# Reviewing nanobody edits against a Sphingobium DUF3168 protein

A phenylalanine on one of the target's strands lies where the nanobody's first and second binding loops meet. The target is a DUF3168 domain-containing protein from Sphingobium, possibly a single domain of it, and the binder is a 120-residue VHH. All structures and binding effects here are model predictions, so experiments could show something different.

Target: MIHHAAPIGRPGPGLPARRSADPLPQLLRQLAARAGDACLFDHVASRPWCSAMFQGRRHAITLRLEGADTGARADALTTGLPDMEWSLSGHFVADMVVDERLDRADGVTLILSALTIEDW

Starting binder: QVKLQQSGGGLVQPGGSLRLSCAASESVSGLQIEGWYRQAPGNQRELVATIIKGDRTRYADSVKGRFTISRDNAKNTVYLQMNNLEPGDTAVYYCNLEQISRHPPDPDYWGQGTQVTVSS

Numbering is sequential along each chain and follows no antibody scheme. Initially, binder Ile33, Thr50, Ile52 and Arg58 gather around that phenylalanine, target Phe54. Each mutant carries one binder edit and is compared with the incumbent, the best design so far.

## p.Lys53Ala

Binder Lys53, in CDR2, hydrogen-bonds to the backbone of target Val93 and rests against Ala94. Alanine is predicted to be neutral. It keeps no steady target contact, suggesting that lysine contributes little here. The starting design remains the incumbent.

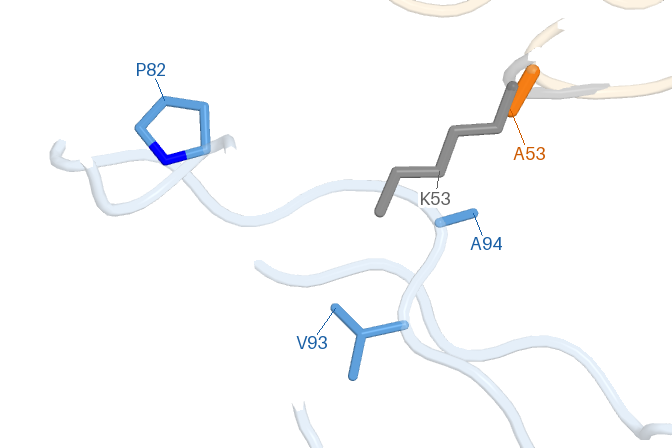
p.Lys53Ala near target Pro82, Val93 and Ala94, with the old side chain gray, the new one orange and target residues blue. Dashes in these pictures mark polar contacts in a single prediction; some don't hold up in repeat predictions, and the text doesn't count them.

## p.Arg102Ile

In CDR3, binder Arg102 lies against target Val97. The predicted effect of isoleucine is neutral, so arginine stays. Ile102 touches target Val97 and Ser113, the pose shifts, and binder Asp106 forms a salt bridge with target Arg58. Either side chain can apparently cover the valine.

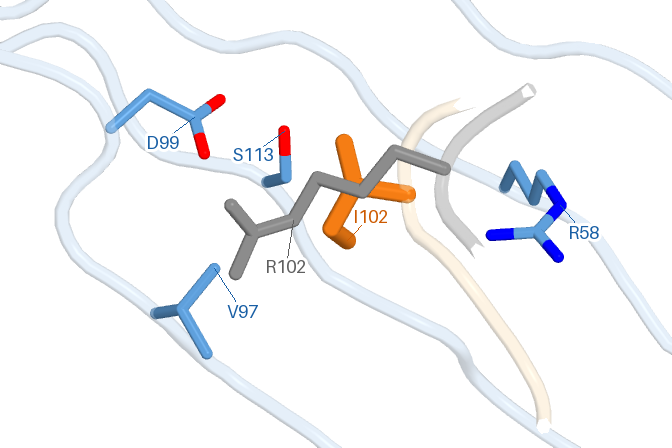
p.Arg102Ile with target Arg58, Val97, Asp99 and Ser113.

## p.Arg58Phe

Binder Arg58, in CDR2, spans target Met53, Phe54 and Trp120 and hydrogen-bonds to the Glu118 backbone. Phenylalanine is predicted to be neutral and is not adopted. The ring touches only target Phe54. Binder Lys53 moves its backbone partner from target Val93 to Pro82, and binder Asp106 pairs with target Arg58. Aromatic packing and the new salt bridge may offset the lost contacts.

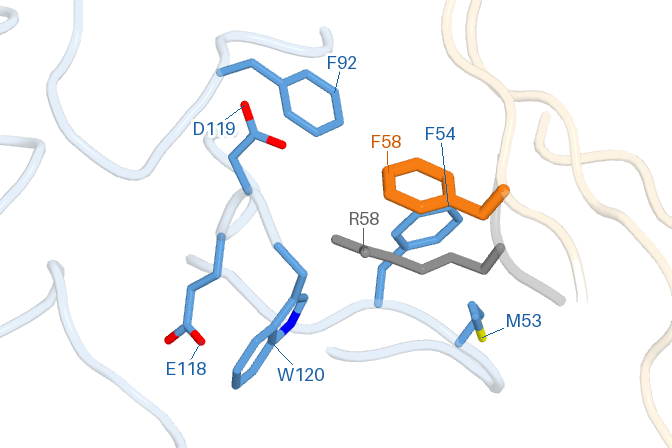
p.Arg58Phe with target Met53, Phe54, Phe92, Glu118, Asp119 and Trp120.

## p.Thr50Ser

Binder Thr50, also in CDR2, meets target Met53 and Phe54. Serine is predicted to be beneficial, and this mutant becomes the incumbent. Ser50 retains only the target Phe54 contact. Removing a methyl group may ease crowding, though the contacts alone do not explain the gain.

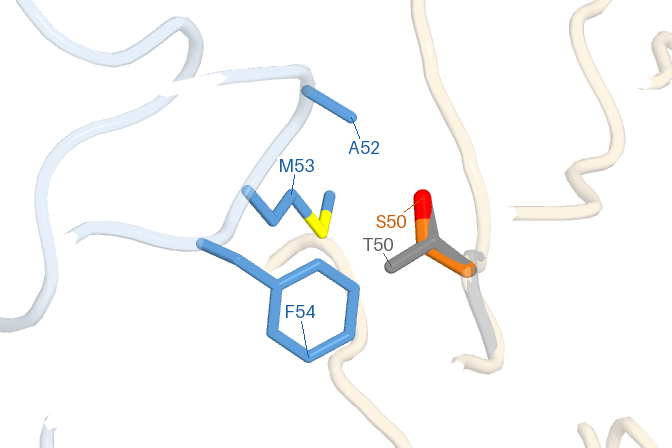
p.Thr50Ser with target Ala52, Met53 and Phe54, the old binder overlaid on the new pose.

## p.Leu31Phe

In CDR1, binder Leu31 sits against target Ala94. Phenylalanine is predicted to be deleterious, and leucine is retained. Phe31 reaches both target Ala94 and Asp95, but a rigid ring may fit this strand surface less well than a compact aliphatic group.

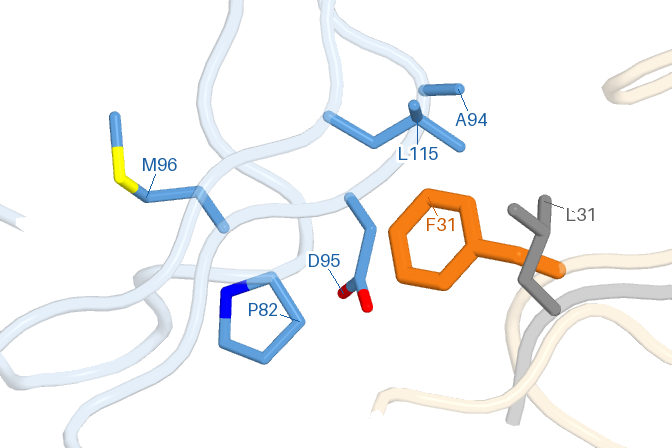
p.Leu31Phe with target Pro82, Ala94, Asp95, Met96 and Leu115.

## p.Glu98Leu

Binder Glu98, in CDR3, hydrogen-bonds to target Ser51. With leucine the predicted effect is deleterious, leaving the incumbent unchanged. Leu98 contacts target Trp49, Ser51 and Phe54 in a shifted pose. Binder Ile33 loses target Trp49, while framework Leu47 leaves target Ala52 and Met53 for Trp120. Binder Tyr37 picks up target Met53, and binder Lys53 bonds to the target Pro82 backbone. The new packing apparently cannot replace a polar contact that helps position the binder.

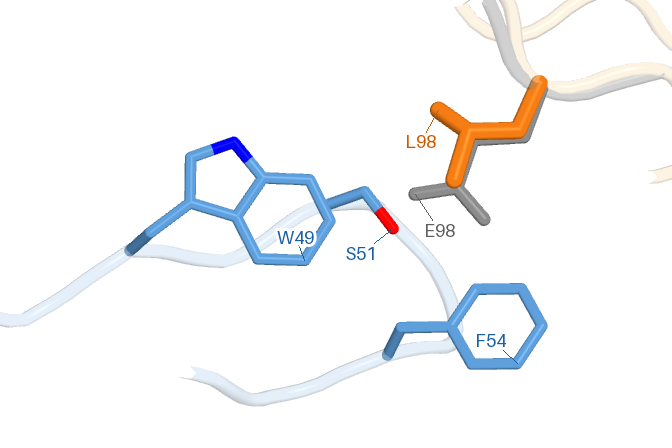
p.Glu98Leu with target Trp49, Ser51 and Phe54, the old binder overlaid on the new pose.

## p.Leu31Gln

Glutamine replaces binder Leu31, the partner of target Ala94. It is predicted to be deleterious and is dropped. Gln31 touches target Asp95 instead, and the pose moves. Binder Arg58 gains a salt bridge to target Asp119, binder Ile100 meets target Leu115, and binder Asp106 hydrogen-bonds to target Trp49. Despite these additions, a polar amide seems a poor substitute for leucine against the alanine.

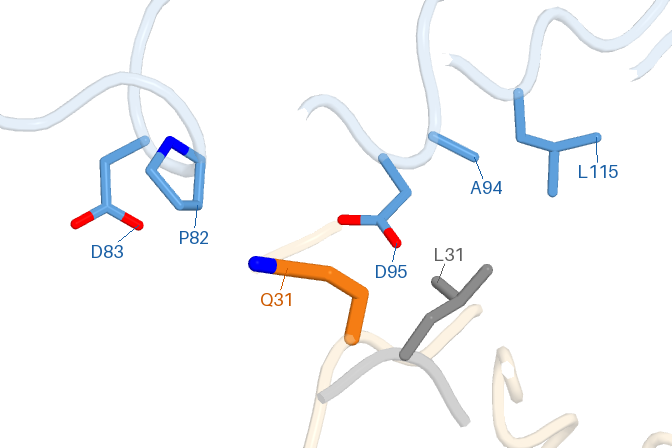
p.Leu31Gln with target Pro82, Asp83, Ala94, Asp95 and Leu115.

## p.Arg58Ser

Serine replaces binder Arg58, which contacts target Met53, Phe54, Trp120 and the Glu118 backbone. The edit is predicted to be deleterious, so the incumbent stands. Ser58 reaches only target Met53. Since phenylalanine is tolerated, enough bulk to cover target Phe54 probably matters more than charge.

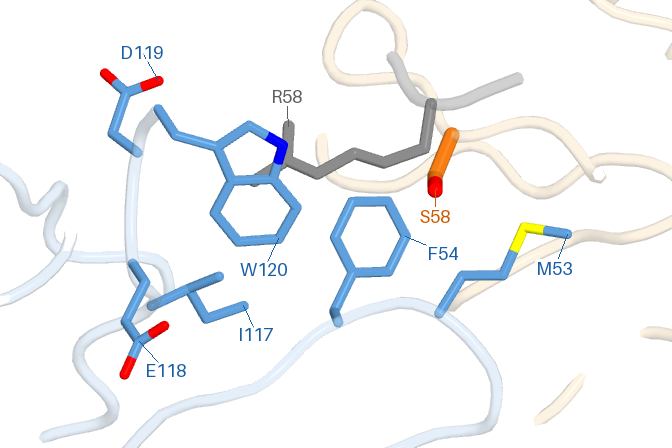
p.Arg58Ser with target Met53, Phe54, Ile117, Glu118, Asp119 and Trp120.

## p.Gly54Phe

Binder Gly54, in CDR2, has no lasting target contact. Phenylalanine is predicted to be strongly beneficial and joins Ser50 in the new incumbent. The ring lies against target Glu85 and Phe92, while binder Lys53 switches from the target Val93 backbone to that of Pro82. The gain likely comes from burying aromatic surface that glycine leaves uncovered.

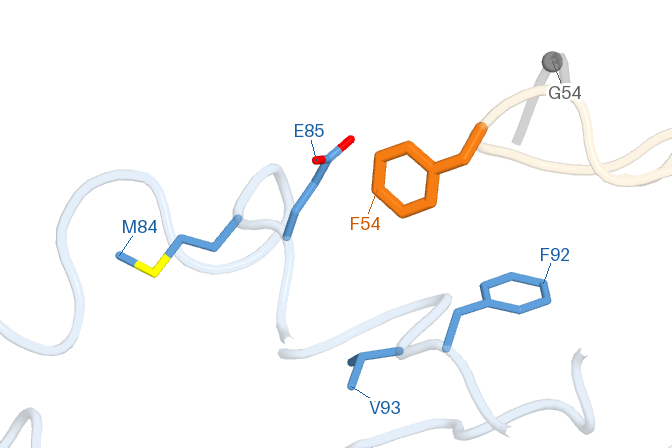
p.Gly54Phe with target Met84, Glu85, Phe92 and Val93, the old binder overlaid on the new pose.

## p.Leu31Tyr

Binder Leu31, still against target Ala94, becomes tyrosine. This is predicted to be strongly deleterious and is set aside. The complex has no reliable pose, so new contacts cannot be assigned. Together, the edits at this position suggest that both added bulk and polarity are unwelcome.

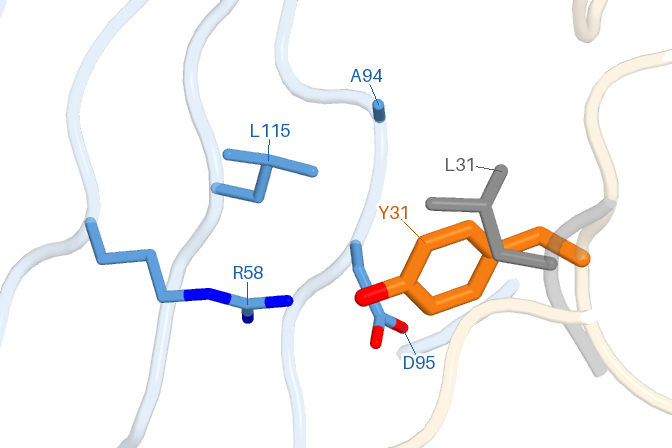
p.Leu31Tyr overlaid on the earlier design's pose, with target Arg58, Ala94, Asp95 and Leu115.

## p.Arg56Lys

In CDR2, binder Arg56 lies along target Phe92 and forms a salt bridge with Asp119. Lysine is predicted to be neutral, and arginine remains. Lys56 preserves both interactions and also packs against target Asp119, while binder Lys53 gains a hydrogen bond to the target Ala94 backbone. Either long, positive side chain seems adequate.

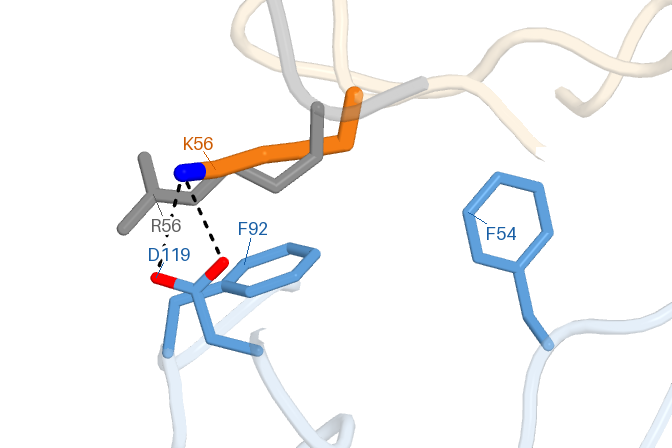
p.Arg56Lys with target Phe54, Phe92 and Asp119.

## p.Ile33Met

Binder Ile33, in CDR1, nestles against target Trp49, Ala52 and Phe54. The prediction for methionine is strongly deleterious, so isoleucine stays. Met33 keeps both aromatic partners but loses target Ala52. Binder Leu47, Arg58 and Arg102 lose target Ala52, Met53 and Val97, respectively, although binder Phe54 gains target Asp83 and binder Glu98 gains target Met53. Isoleucine's short, branched shape may seat the surrounding interface better than a flexible chain.

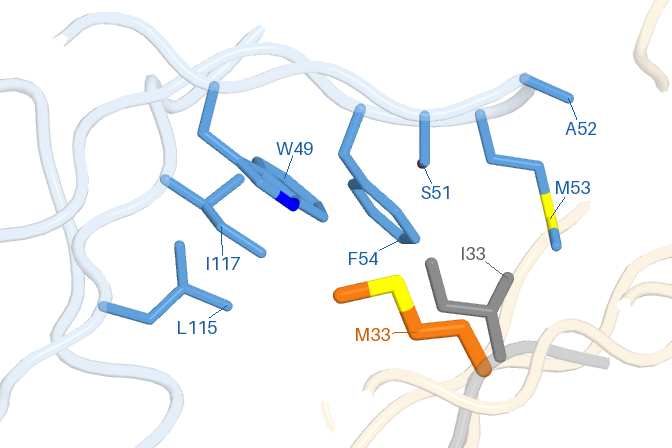
p.Ile33Met with target Trp49, Ser51, Ala52, Met53, Phe54, Leu115 and Ile117.

## p.Glu98Asp

Aspartate shortens binder Glu98, the hydrogen-bond partner of target Ser51. It is predicted to be strongly deleterious and is not kept. Asp98 makes no steady target contact, and binder Arg102 loses target Val97, while binder Ser50 gains target Met53. As with leucine, the hydrogen bond disappears, suggesting that this position needs both polarity and reach.

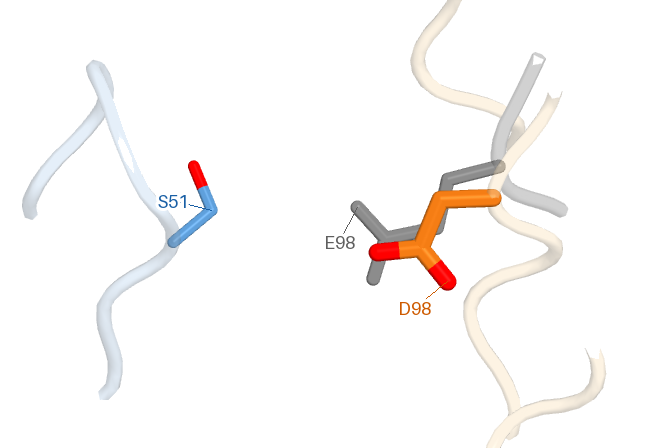
p.Glu98Asp with target Ser51.

## p.Arg56Ser

Binder Arg56, which touches target Phe92 and pairs with Asp119, becomes serine. The predicted effect is strongly deleterious, and the incumbent holds. Ser56 has no persistent partner, and binder Lys53 loses its bond to the target Pro82 backbone. Lysine's tolerance points to length and positive charge, though these mutants do not separate the two.

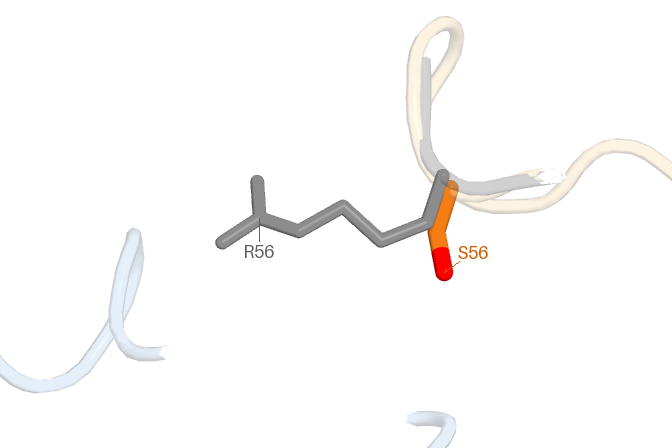
p.Arg56Ser with the old binder overlaid on the new pose and no target residue near enough to draw.

## p.Ser101Arg

Binder Ser101, in CDR3, hydrogen-bonds through its backbone to target Arg58. Arginine is predicted to be neutral and is not carried forward. The bond persists, as expected for an interaction that does not use the side chain.

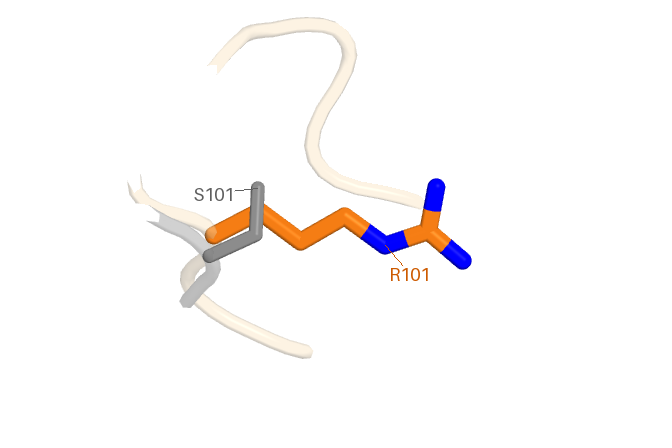
p.Ser101Arg, with no target residue near enough to draw.

## p.Lys53Arg

In the incumbent, binder Lys53 hydrogen-bonds to the target Pro82 backbone. Arginine is predicted to be beneficial, giving a new incumbent. Arg53 rests on target Pro82, hydrogen-bonds to the Ala94 backbone and forms a salt bridge with Asp95. Its broad guanidinium group can engage several partners at once, which may explain why it helps where lysine earlier seems dispensable.

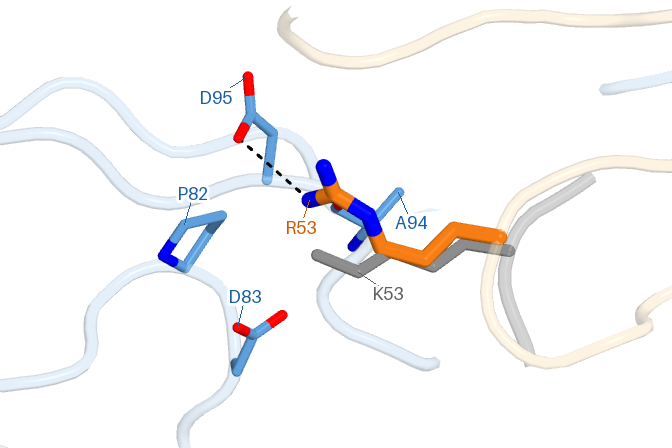
p.Lys53Arg with target Pro82, Asp83, Ala94 and Asp95.

## p.Ser101Gly

Glycine removes the side chain of binder Ser101, whose backbone bonds to target Arg58. This edit is predicted to be neutral, so serine stays. The hydrogen bond survives again, supporting a role for the main chain alone.

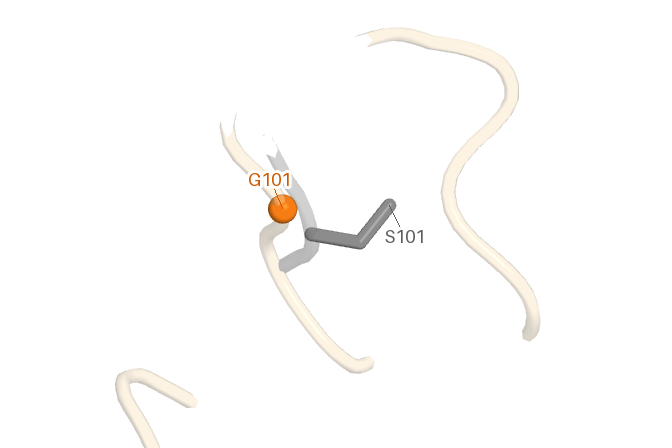
p.Ser101Gly, with no target residue near enough to draw.

## What the predictions favor against this target

The best design is p.Thr50Ser + p.Lys53Arg + p.Gly54Phe. Its predicted binding is far better than that of the start, and its interface is modelled with confidence.

Final binder: QVKLQQSGGGLVQPGGSLRLSCAASESVSGLQIEGWYRQAPGNQRELVASIIRFDRTRYADSVKGRFTISRDNAKNTVYLQMNNLEPGDTAVYYCNLEQISRHPPDPDYWGQGTQVTVSS

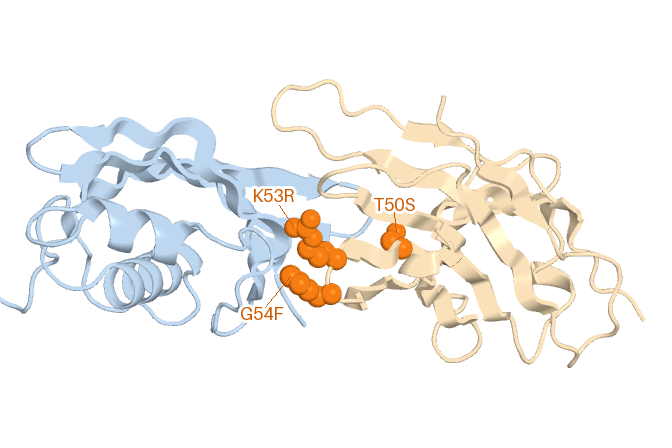
The whole final complex, with the target pale blue, the binder pale orange and side chains that differ from the start as orange spheres.

Around target Trp49, Met53 and Phe54, the predictions favor closely fitted packing: branched isoleucine at binder position 33, small serine at 50, and a large side chain such as arginine or phenylalanine at 58. Binder Leu47, Ile52 and Ile100 also contact this patch but are untested. Target Ser51 is best served by the reach of binder Glu98.

Around target Phe92, they favor an aromatic ring at binder position 54 and arginine or lysine at 56, paired with target Asp119. Target Ala94 and Asp95 suit leucine at binder position 31 and arginine at 53. Binder position 101 tolerates varied side chains because its backbone makes the contact, and 102 accepts arginine or isoleucine against target Val97.

The predictions argue against aromatic or polar replacements at binder position 31, methionine at 33, serine at 56 or 58, and leucine or aspartate at 98. Extra contacts alone are a poor guide, since several mutants gain them while predicted binding falls.